Biochemist: The target is a DUF1858 domain-containing protein from Euryarchaeota archaeon RBG_16_68_12: MRPARPAKRSARITGKEAVHDLAERDPGLRLALLSYGICGCCVGDAPLADAAAQRGVDLKSLLKELNALV

The starting antibody Fv, numbered sequentially along each chain, is: VH: EVQLVQSGAEVKKPGESLKISCKGSGYTSTSDTFGWVRQMPGKGLEWMGFILVYFSRTNYAPSFQGQVTISADKSISTAYLQWSSLKASDTAMYYCARDLSDSPPGERWSWGQGTLVTVSS VL: DIQMTQSPSSLSASVGDRVTITCRASQSVGSYLAWYQQKPGKAPKLLIYAASSLESGVPSRFSGSGSGTDFTLTISSLQPEDFATYYCQQTEYSDMTFGQGTKVEIK

Folding the sequences together gives this model.
């Protein structure tokens, strides 16, 4: 099995991911996260769900948008 | 090559509405992000906000929240900046910018030529 | 809200001088810091992104350094075309804050 086939798509985002890890894994999510006020420095290692809750962001809507980009 | 062409200069009176535009070309991506920047006469650059066109999601800098409307028409790769009632203090140069997503998004922006808006009695 | 403070607000220099402009963020912005040059009547031109990465087509006399809260733009040998206003911009937070600008004038 090997690298001749397309790279595996990013894993589905559940909200349990640390924001820092998610931003490193999927750089294309950066502006979507920033549009909700979620940035790597400001939330550190917090799970995405916790960062969303702290900002009053609906997690279901956030996950739908982020998963549309991966 | 990415090009951003802004609508022409505007001379308006206080209380009038205005919608200025920024049309992007020279790229194939449909995941456009546009930002708007104000520069008042003799002053520095001020970030106003941005729009993720794919989601029609806007983010405003705090001092511009509720003062302007940022919108887009994804079918023509065009972003808009709109006032419902202009004030003399809205006199400024307005730049649009488009995210160059070939590095971490939001770090590098391509700029339009600017639209001068003059609001006076 | 992230404040970006540039120093100095203006400076006078001669062709050939080494020019240093600093930018301080009120909170850490990591390496998400850009530098722009603006000449009168023109759109800003990107010089440096990611604190220290030189934009394509920008002369190597421009360099950026720093991380966290303290950043520096250096022009190693000032040229006639470098008399302009320079802005830093943080791109870590959604408010994308610019510094107030540094005007570099001919002495």
């Amino acid at each position: 099995m090997r690298p001749a086939r397309p790279a595996k798509r990013s894993a589905r985002i559940t909200g349990k991911e640390a924001v820092h890890d998610l931003a490193e894994r999927d750089p294309g999510l950066r502006l979507a996260l920033l549009s909700y006020g979620i940035c790597g420095c400001c939330v550190g290692d917090a799970p995405l769900a916790d960062a969303a809750a702290q900002r009053g962001v609906d997690l279901k809507s956030l996950l739908k948008e982020l998963n549309a980009l991966v | 090559e990415v090009q951003l062409v802004q609508s022409g200069a505007e001379v308006k009176k206080p209380g009038e509405s205005l919608k200025i535009s920024c049309k992007g070309s020279g790229y194939t991506s449909t995941s456009d992000t546009f930002g708007w920047v104000r520069q008042m006469p003799g002053k520095g650059l001020e970030w106003m906000g941005f729009i993720l066109v794919y989601f029609s999601r806007t983010n405003y800098a705090p001092s511009f929240q509720g003062q302007v409307t940022i919108s887009a028409d994804k079918s023509i790769s065009t972003a808009y900046l709109q006032w419902s009632s202009l004030k003399a203090s809205d006199t400024a140069m307005y730049y649009c910018a488009r995210d160059l997503s070939d590095s971490p998004p939001g770090e590098r922006w391509s700029w339009g030529q600017g639209t001068l808006v003059t609001v006076s009695s | 809200d992230i404040q970006m403070t540039q120093s100095p607000s203006s400076l006078s220099a001669s062709v050939g001088d080494r020019v240093t402009i600093t930018c301080r963020a009120s909170q850490s912005v990591g390496s998400y810091l850009a530098w722009y040059q603006q000449k009168p009547g023109k759109a800003p031109k990107l010089l440096i992104y990611a604190a220290s990465s030189l934009e394509s087509g920008v002369p190597s006399r421009f360099s950026g350094s720093g991380s966290g809260t303290d950043f520096t733009l250096t022009i190693s040998s000032l040229q006639p075309e470098d008399f302009a206003t320079y802005y830093c911009q943080q791109t870590e937070y959604s408010d994308m804050t610019f510094g107030q600008g540094t005007k570099v004038e001919i002495k």

Structural biologist: Every structure and effect discussed here comes from a computed prediction of the interface, not from measurement.

Biochemist: With H: and L: marking the antibody's heavy and light chains, and target residues unprefixed, what do L:G30T, L:Y32L and L:T91S do in round one?

Structural biologist: L:Gly30 grazes Cys41, L:Tyr32 rests against Arg30, and the L:Thr91 backbone hydrogen-bonds to that arginine. Predicted affinity falls sharply. The new residues keep those partners, but H:Asn59 loses Ser35, suggesting that the effect spreads across the interface.

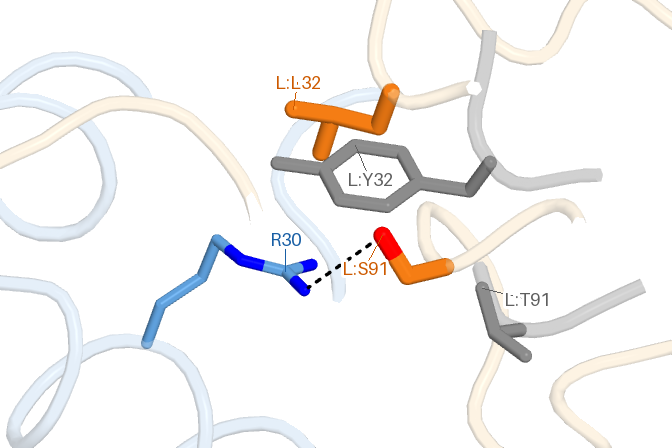
L:T91S and L:Y32L beside Arg30, with old side chains gray, new ones orange and target residues blue. Only one of the repeated predictions is pictured each time, with dashes for its possible hydrogen bonds; only those that persist from model to model count as bonds in the text.

Biochemist: What about H:F55Y with L:Y32H?

Structural biologist: H:Phe55 touches Glu65, Ala68 and Leu69, while L:Tyr32 meets Arg30. The pair ranks lower than the start. L:His32 gains a hydrogen bond to Arg30, but H:Tyr55 loses Ala68 and H:Pro105 stops packing against Arg30. The lost packing may outweigh the new bond.

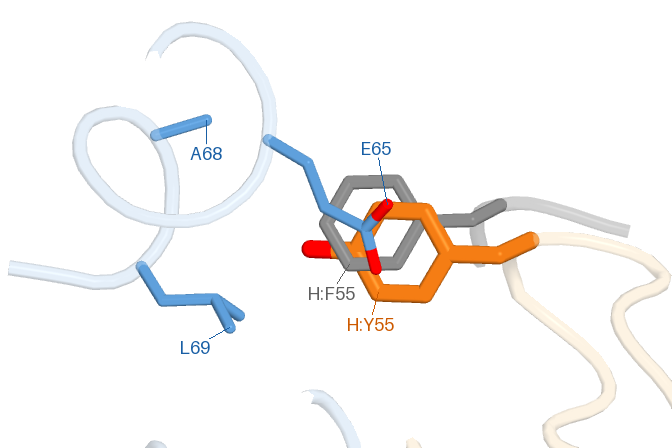
H:F55Y with Glu65, Ala68 and Leu69.

Biochemist: And H:T33S, H:F50N and L:T91S?

Structural biologist: The original residues contact Leu31, Ser35 and Arg30, respectively. This is expected to be a much weaker binder. It has no reliable placement on the target, so I can only suspect that losing an aromatic ring and trimming the threonines removes too much nonpolar surface.

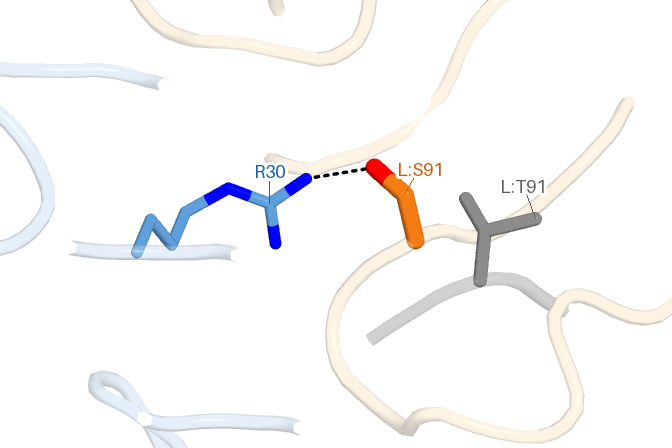
L:T91S next to Arg30.

Biochemist: How does round four go, with H:T33V, H:T58A and H:E107Q?

Structural biologist: H:Thr33 lies against Leu31, H:Thr58 has no steady partner, and H:Glu107 brushes Arg30. The replacements are predicted to be tolerated, without a gain, so the start remains the best design so far. Valine, shaped like threonine, keeps Leu31. H:Gln107 touches Leu31 and hydrogen-bonds to Arg30, but H:Pro105 loses Arg30 and Pro27, perhaps cancelling the benefit.

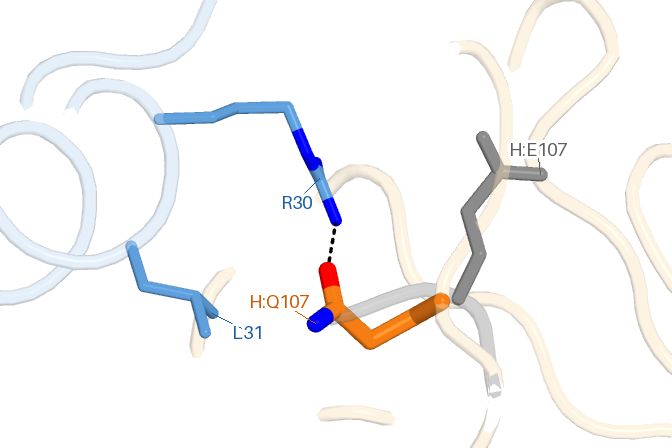
H:E107Q with Arg30 and Leu31, the old binder overlaid on the new pose.

Biochemist: What happens with H:L52F, H:G106L and L:Y93P?

Structural biologist: H:Leu52 sits against Leu31 and Ala32, H:Gly106 skims Arg30 and Leu31, and L:Tyr93 touches Cys39. The variant ranks far lower, and its pose is too uncertain to read. Removing a glycine or introducing a proline restricts backbone shape, so either CDR3 loop might be distorted.

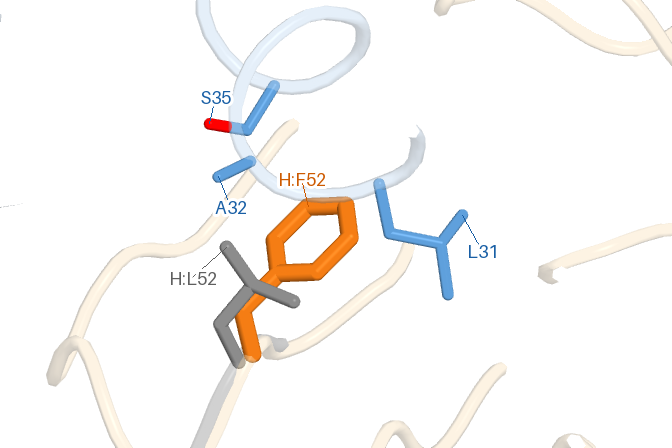
H:L52F near Leu31, Ala32 and Ser35, overlaid on the earlier design's pose.

Biochemist: And the neighboring replacements L:Y93F and L:S94D?

Structural biologist: In CDR-L3, L:Tyr93 meets Cys39 and L:Ser94 meets Leu34. The combination is predicted to be severely damaging. No dependable complex emerges, though putting a charged aspartate against a leucine is a plausible cost.

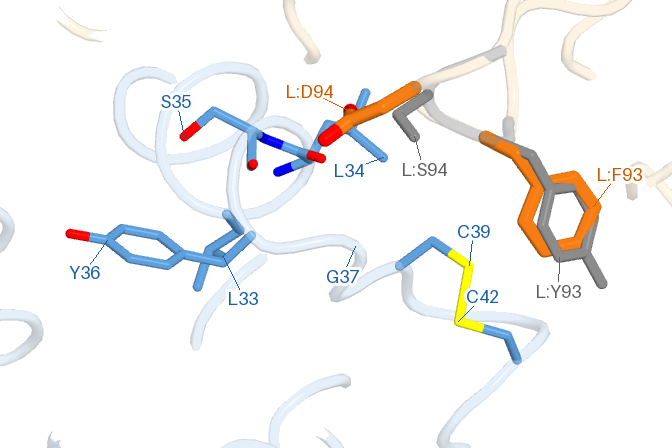
L:Y93F and L:S94D overlaid on the earlier pose, near Leu34, Cys39 and Cys42.

Biochemist: Round seven pairs H:L52F with H:D99N. What follows?

Structural biologist: Both original residues touch Leu31, and H:Leu52 also meets Ala32. Predicted affinity rises, making this the best design so far. H:Phe52 keeps those partners and reaches Leu69, while H:Asn99 stays on Leu31. H:Asn59 and L:Glu92 gain hydrogen bonds to the backbones of Leu34 and Cys42, respectively, though H:Phe55 and H:Pro105 shed some contacts. A larger ring and a neutral amide may both suit this nonpolar patch, but their contributions cannot be separated.

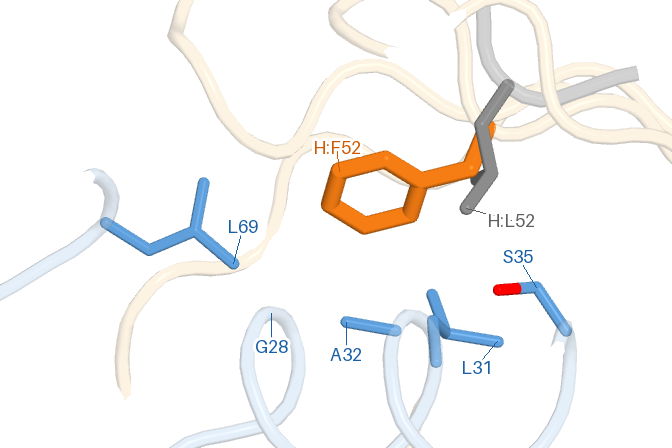
H:L52F among Gly28, Leu31, Ala32, Ser35 and Leu69.

Biochemist: On that background, what do H:F50L, H:F55L and L:E92Y do?

Structural biologist: H:Phe50 covers Leu34 and Ser35, and H:Phe55 covers Glu65 and Leu69. L:Glu92 forms a salt bridge with Arg30, touches Cys39 and Cys41, and hydrogen-bonds to the backbone from Gly40 through Cys42. Predicted affinity falls steeply, with no trustworthy pose. Losing the rings, the glutamate's polar network, or both could explain it.

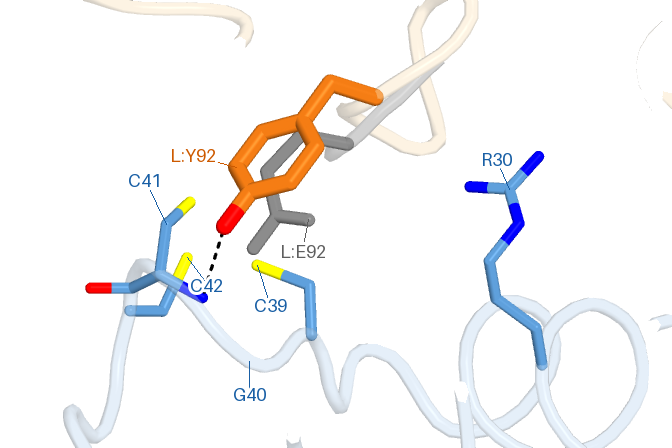
L:E92Y with Arg30 and Cys39 through Cys42.

Biochemist: What if L:E92Y comes with H:N99M instead?

Structural biologist: H:Asn99 touches Leu31, and L:Glu92 holds the network just described. A much weaker binder is expected. H:Met99 reaches Pro27 and Leu31. L:Tyr92 keeps Cys41 and bonds to Arg30 through its own backbone, but the salt bridge and the bonds to Gly40 and Cys42 disappear. Extra packing probably cannot make up for the carboxylate.

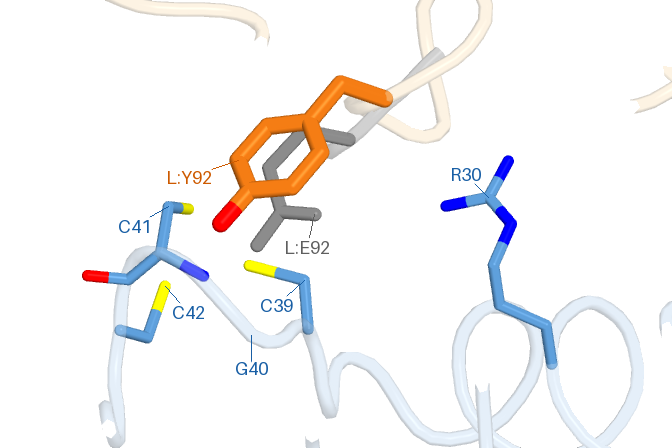
L:E92Y beside Arg30, Cys39, Gly40, Cys41 and Cys42.

Biochemist: How about H:T33R and H:R57Y?

Structural biologist: H:Thr33 now only grazes Leu31. H:Arg57 lies along Ser35 and Tyr36, hydrogen-bonding to the latter and forming a salt bridge with Glu65. This design ranks much lower and cannot be placed with confidence. H:Arg33 may crowd Leu31, and H:Tyr57 lacks arginine's flexibility and charge.

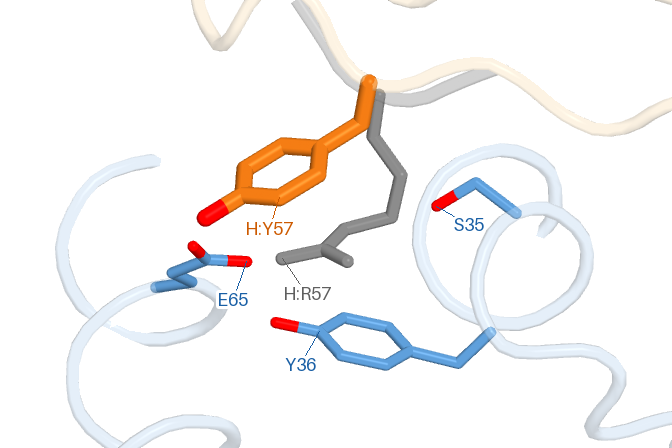
H:R57Y overlaid on the earlier pose, with Ser35, Tyr36 and Glu65.

Biochemist: Round eleven brings H:F55S, H:N59E and H:N99S. How does it fare?

Structural biologist: H:Phe55 contacts Glu65 and Leu69, H:Asn59 bonds to the Leu34 backbone, and H:Asn99 meets Leu31. The set is predicted to be highly damaging. H:Ser55 merely brushes Glu65, H:Glu59 touches Ser35 without the old bond, and H:Ser99 has no steady partner. The serines seem too short to cover the target's leucines.

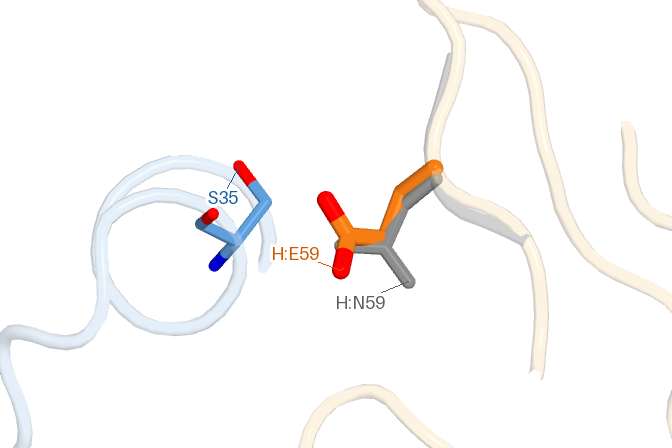
H:N59E beside Ser35, the old binder overlaid on the new pose.

Biochemist: And H:T33Q with L:E92K?

Structural biologist: H:Thr33 is at the edge of Leu31, and L:Glu92 links Arg30 to the cysteine-rich stretch. Predicted affinity falls a long way. The geometry is unresolved, but a lysine would plausibly repel Arg30 where glutamate attracts it.

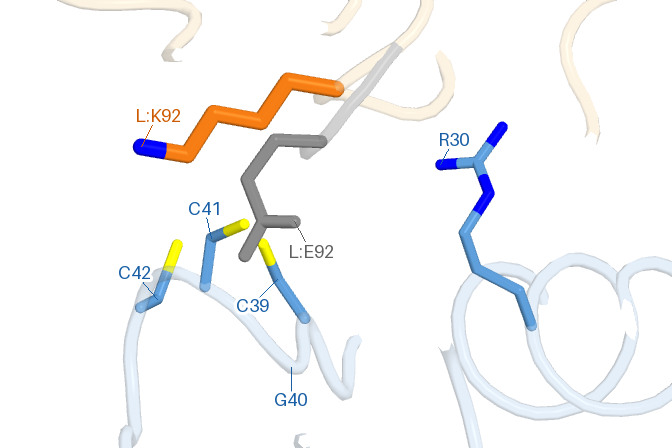
L:E92K with Arg30 and Cys39 through Cys42.

Biochemist: What comes of H:F52Y, H:R57L and L:E92I?

Structural biologist: H:Phe52 contacts Leu31, Ala32 and Leu69, while H:Arg57 and L:Glu92 pair with Glu65 and Arg30. The variant ranks far below the round seven design, which stays. Without a credible pose the cause is uncertain, but leucine and isoleucine cannot make those polar contacts, and tyrosine brings a hydroxyl to a nonpolar patch.

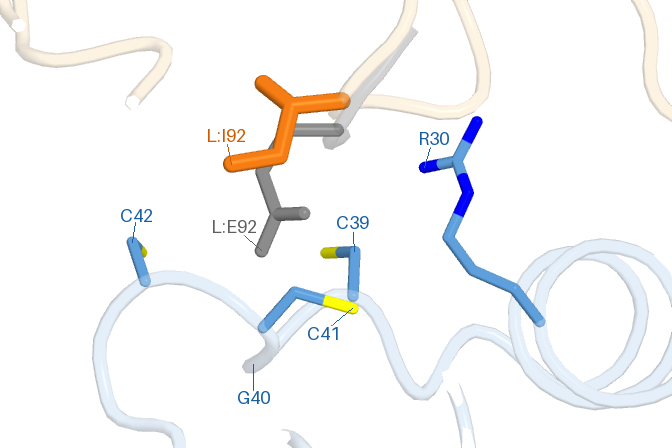
L:E92I with Arg30 and Cys39 through Cys42.

Biochemist: What about H:T58A, H:P104G and L:Y93H?

Structural biologist: H:Thr58 lightly touches Ser35, H:Pro104 skims Glu24, Arg25 and Pro27, and L:Tyr93 rests against Cys39 and Cys42. Together the replacements are predicted to be advantageous, and all carry forward. H:Ala58 has no steady contact, H:Gly104 grazes Pro27, and L:His93 keeps Cys39. H:Arg57 loses its salt bridge and its bond to Tyr36, and L:Glu92 its bond to Cys42, so the contacts do not explain the gain.

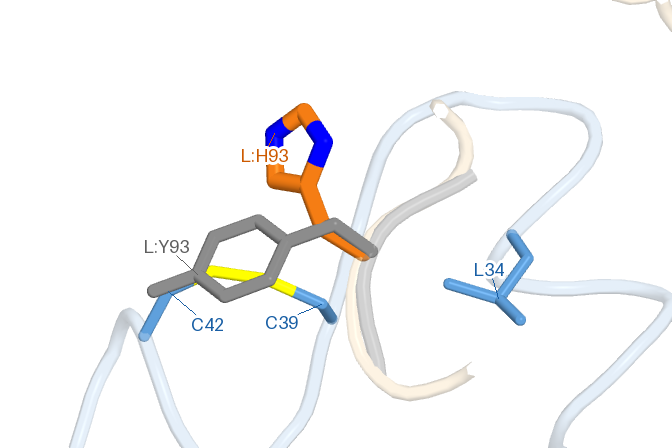
L:Y93H near Leu34, Cys39 and Cys42.

Biochemist: And adding H:T30K, H:Y54R and H:E107D to that design?

Structural biologist: H:Thr30 brushes Leu69, H:Tyr54 lies against it, and H:Glu107 now touches Leu31 and forms a salt bridge with Arg30. The result is expected to be a stronger binder and becomes the best design so far. H:Lys30 settles against Leu69, H:Arg54 only grazes it, and H:Asp107 has no steady contact. Added positive charge might complement Glu65 on the same helix as Leu69, but no new salt bridge supports that guess.

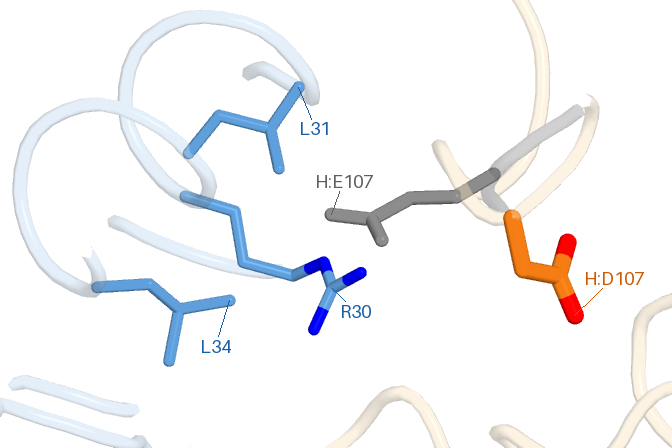
H:E107D with Arg30, Leu31 and Leu34.

Biochemist: Which design is best overall?

Structural biologist: That one, which ranks far higher than the start and has a confidently predicted interface. It carries H:T30K, H:L52F, H:Y54R, H:T58A, H:D99N, H:P104G, H:E107D and L:Y93H: VH: EVQLVQSGAEVKKPGESLKISCKGSGYTSKSDTFGWVRQMPGKGLEWMGFIFVRFSRANYAPSFQGQVTISADKSISTAYLQWSSLKASDTAMYYCARNLSDSGPGDRWSWGQGTLVTVSS VL: DIQMTQSPSSLSASVGDRVTITCRASQSVGSYLAWYQQKPGKAPKLLIYAASSLESGVPSRFSGSGSGTDFTLTISSLQPEDFATYYCQQTEHSDMTFGQGTKVEIK

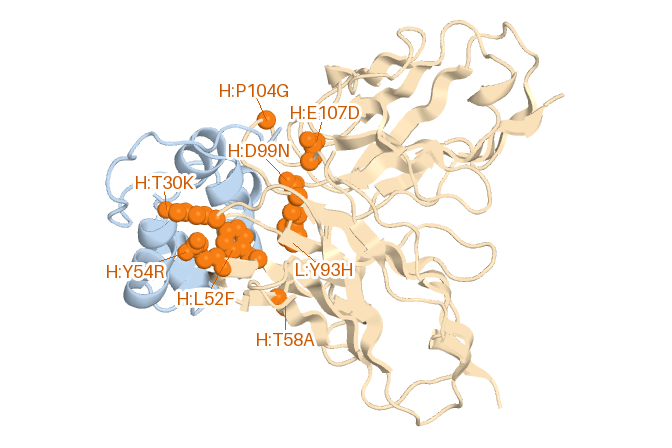
The final complex, with the target pale blue, the binder pale orange and side chains that differ from the start as orange spheres.

Biochemist: So what does this target want from a binder?

Structural biologist: The replacements all come in groups, so individual preferences are inferences. The predictions favor phenylalanines in CDR-H2: H:Phe50, H:Phe52 and H:Phe55 cover the helical surface around Leu31, Ala32, Leu34 and Leu69. Beside them, they favor neutral H:Asn99 against Leu31, and the hydrogen-bond donors H:Arg57 and H:Asn59 at the backbones of Ser35 and Leu34.

On the light chain, they favor aromatic L:Tyr32 against Arg30, L:His93 against Cys39 and Cys42, and small, uncharged L:Ser94 against Leu34. Every variant replacing L:Thr91 or L:Glu92 ranks far lower. In the final model, the former's backbone bonds to Arg30 and the latter bonds to the backbone of Gly40 and Cys41, without its earlier salt bridge. Packing and backbone hydrogen bonds therefore seem to matter more than any particular charge pair.

The predictions argue against shrinking the interface phenylalanines, putting long side chains in place of H:Thr33, or exchanging L:Glu92 for a positive or hydrophobic residue.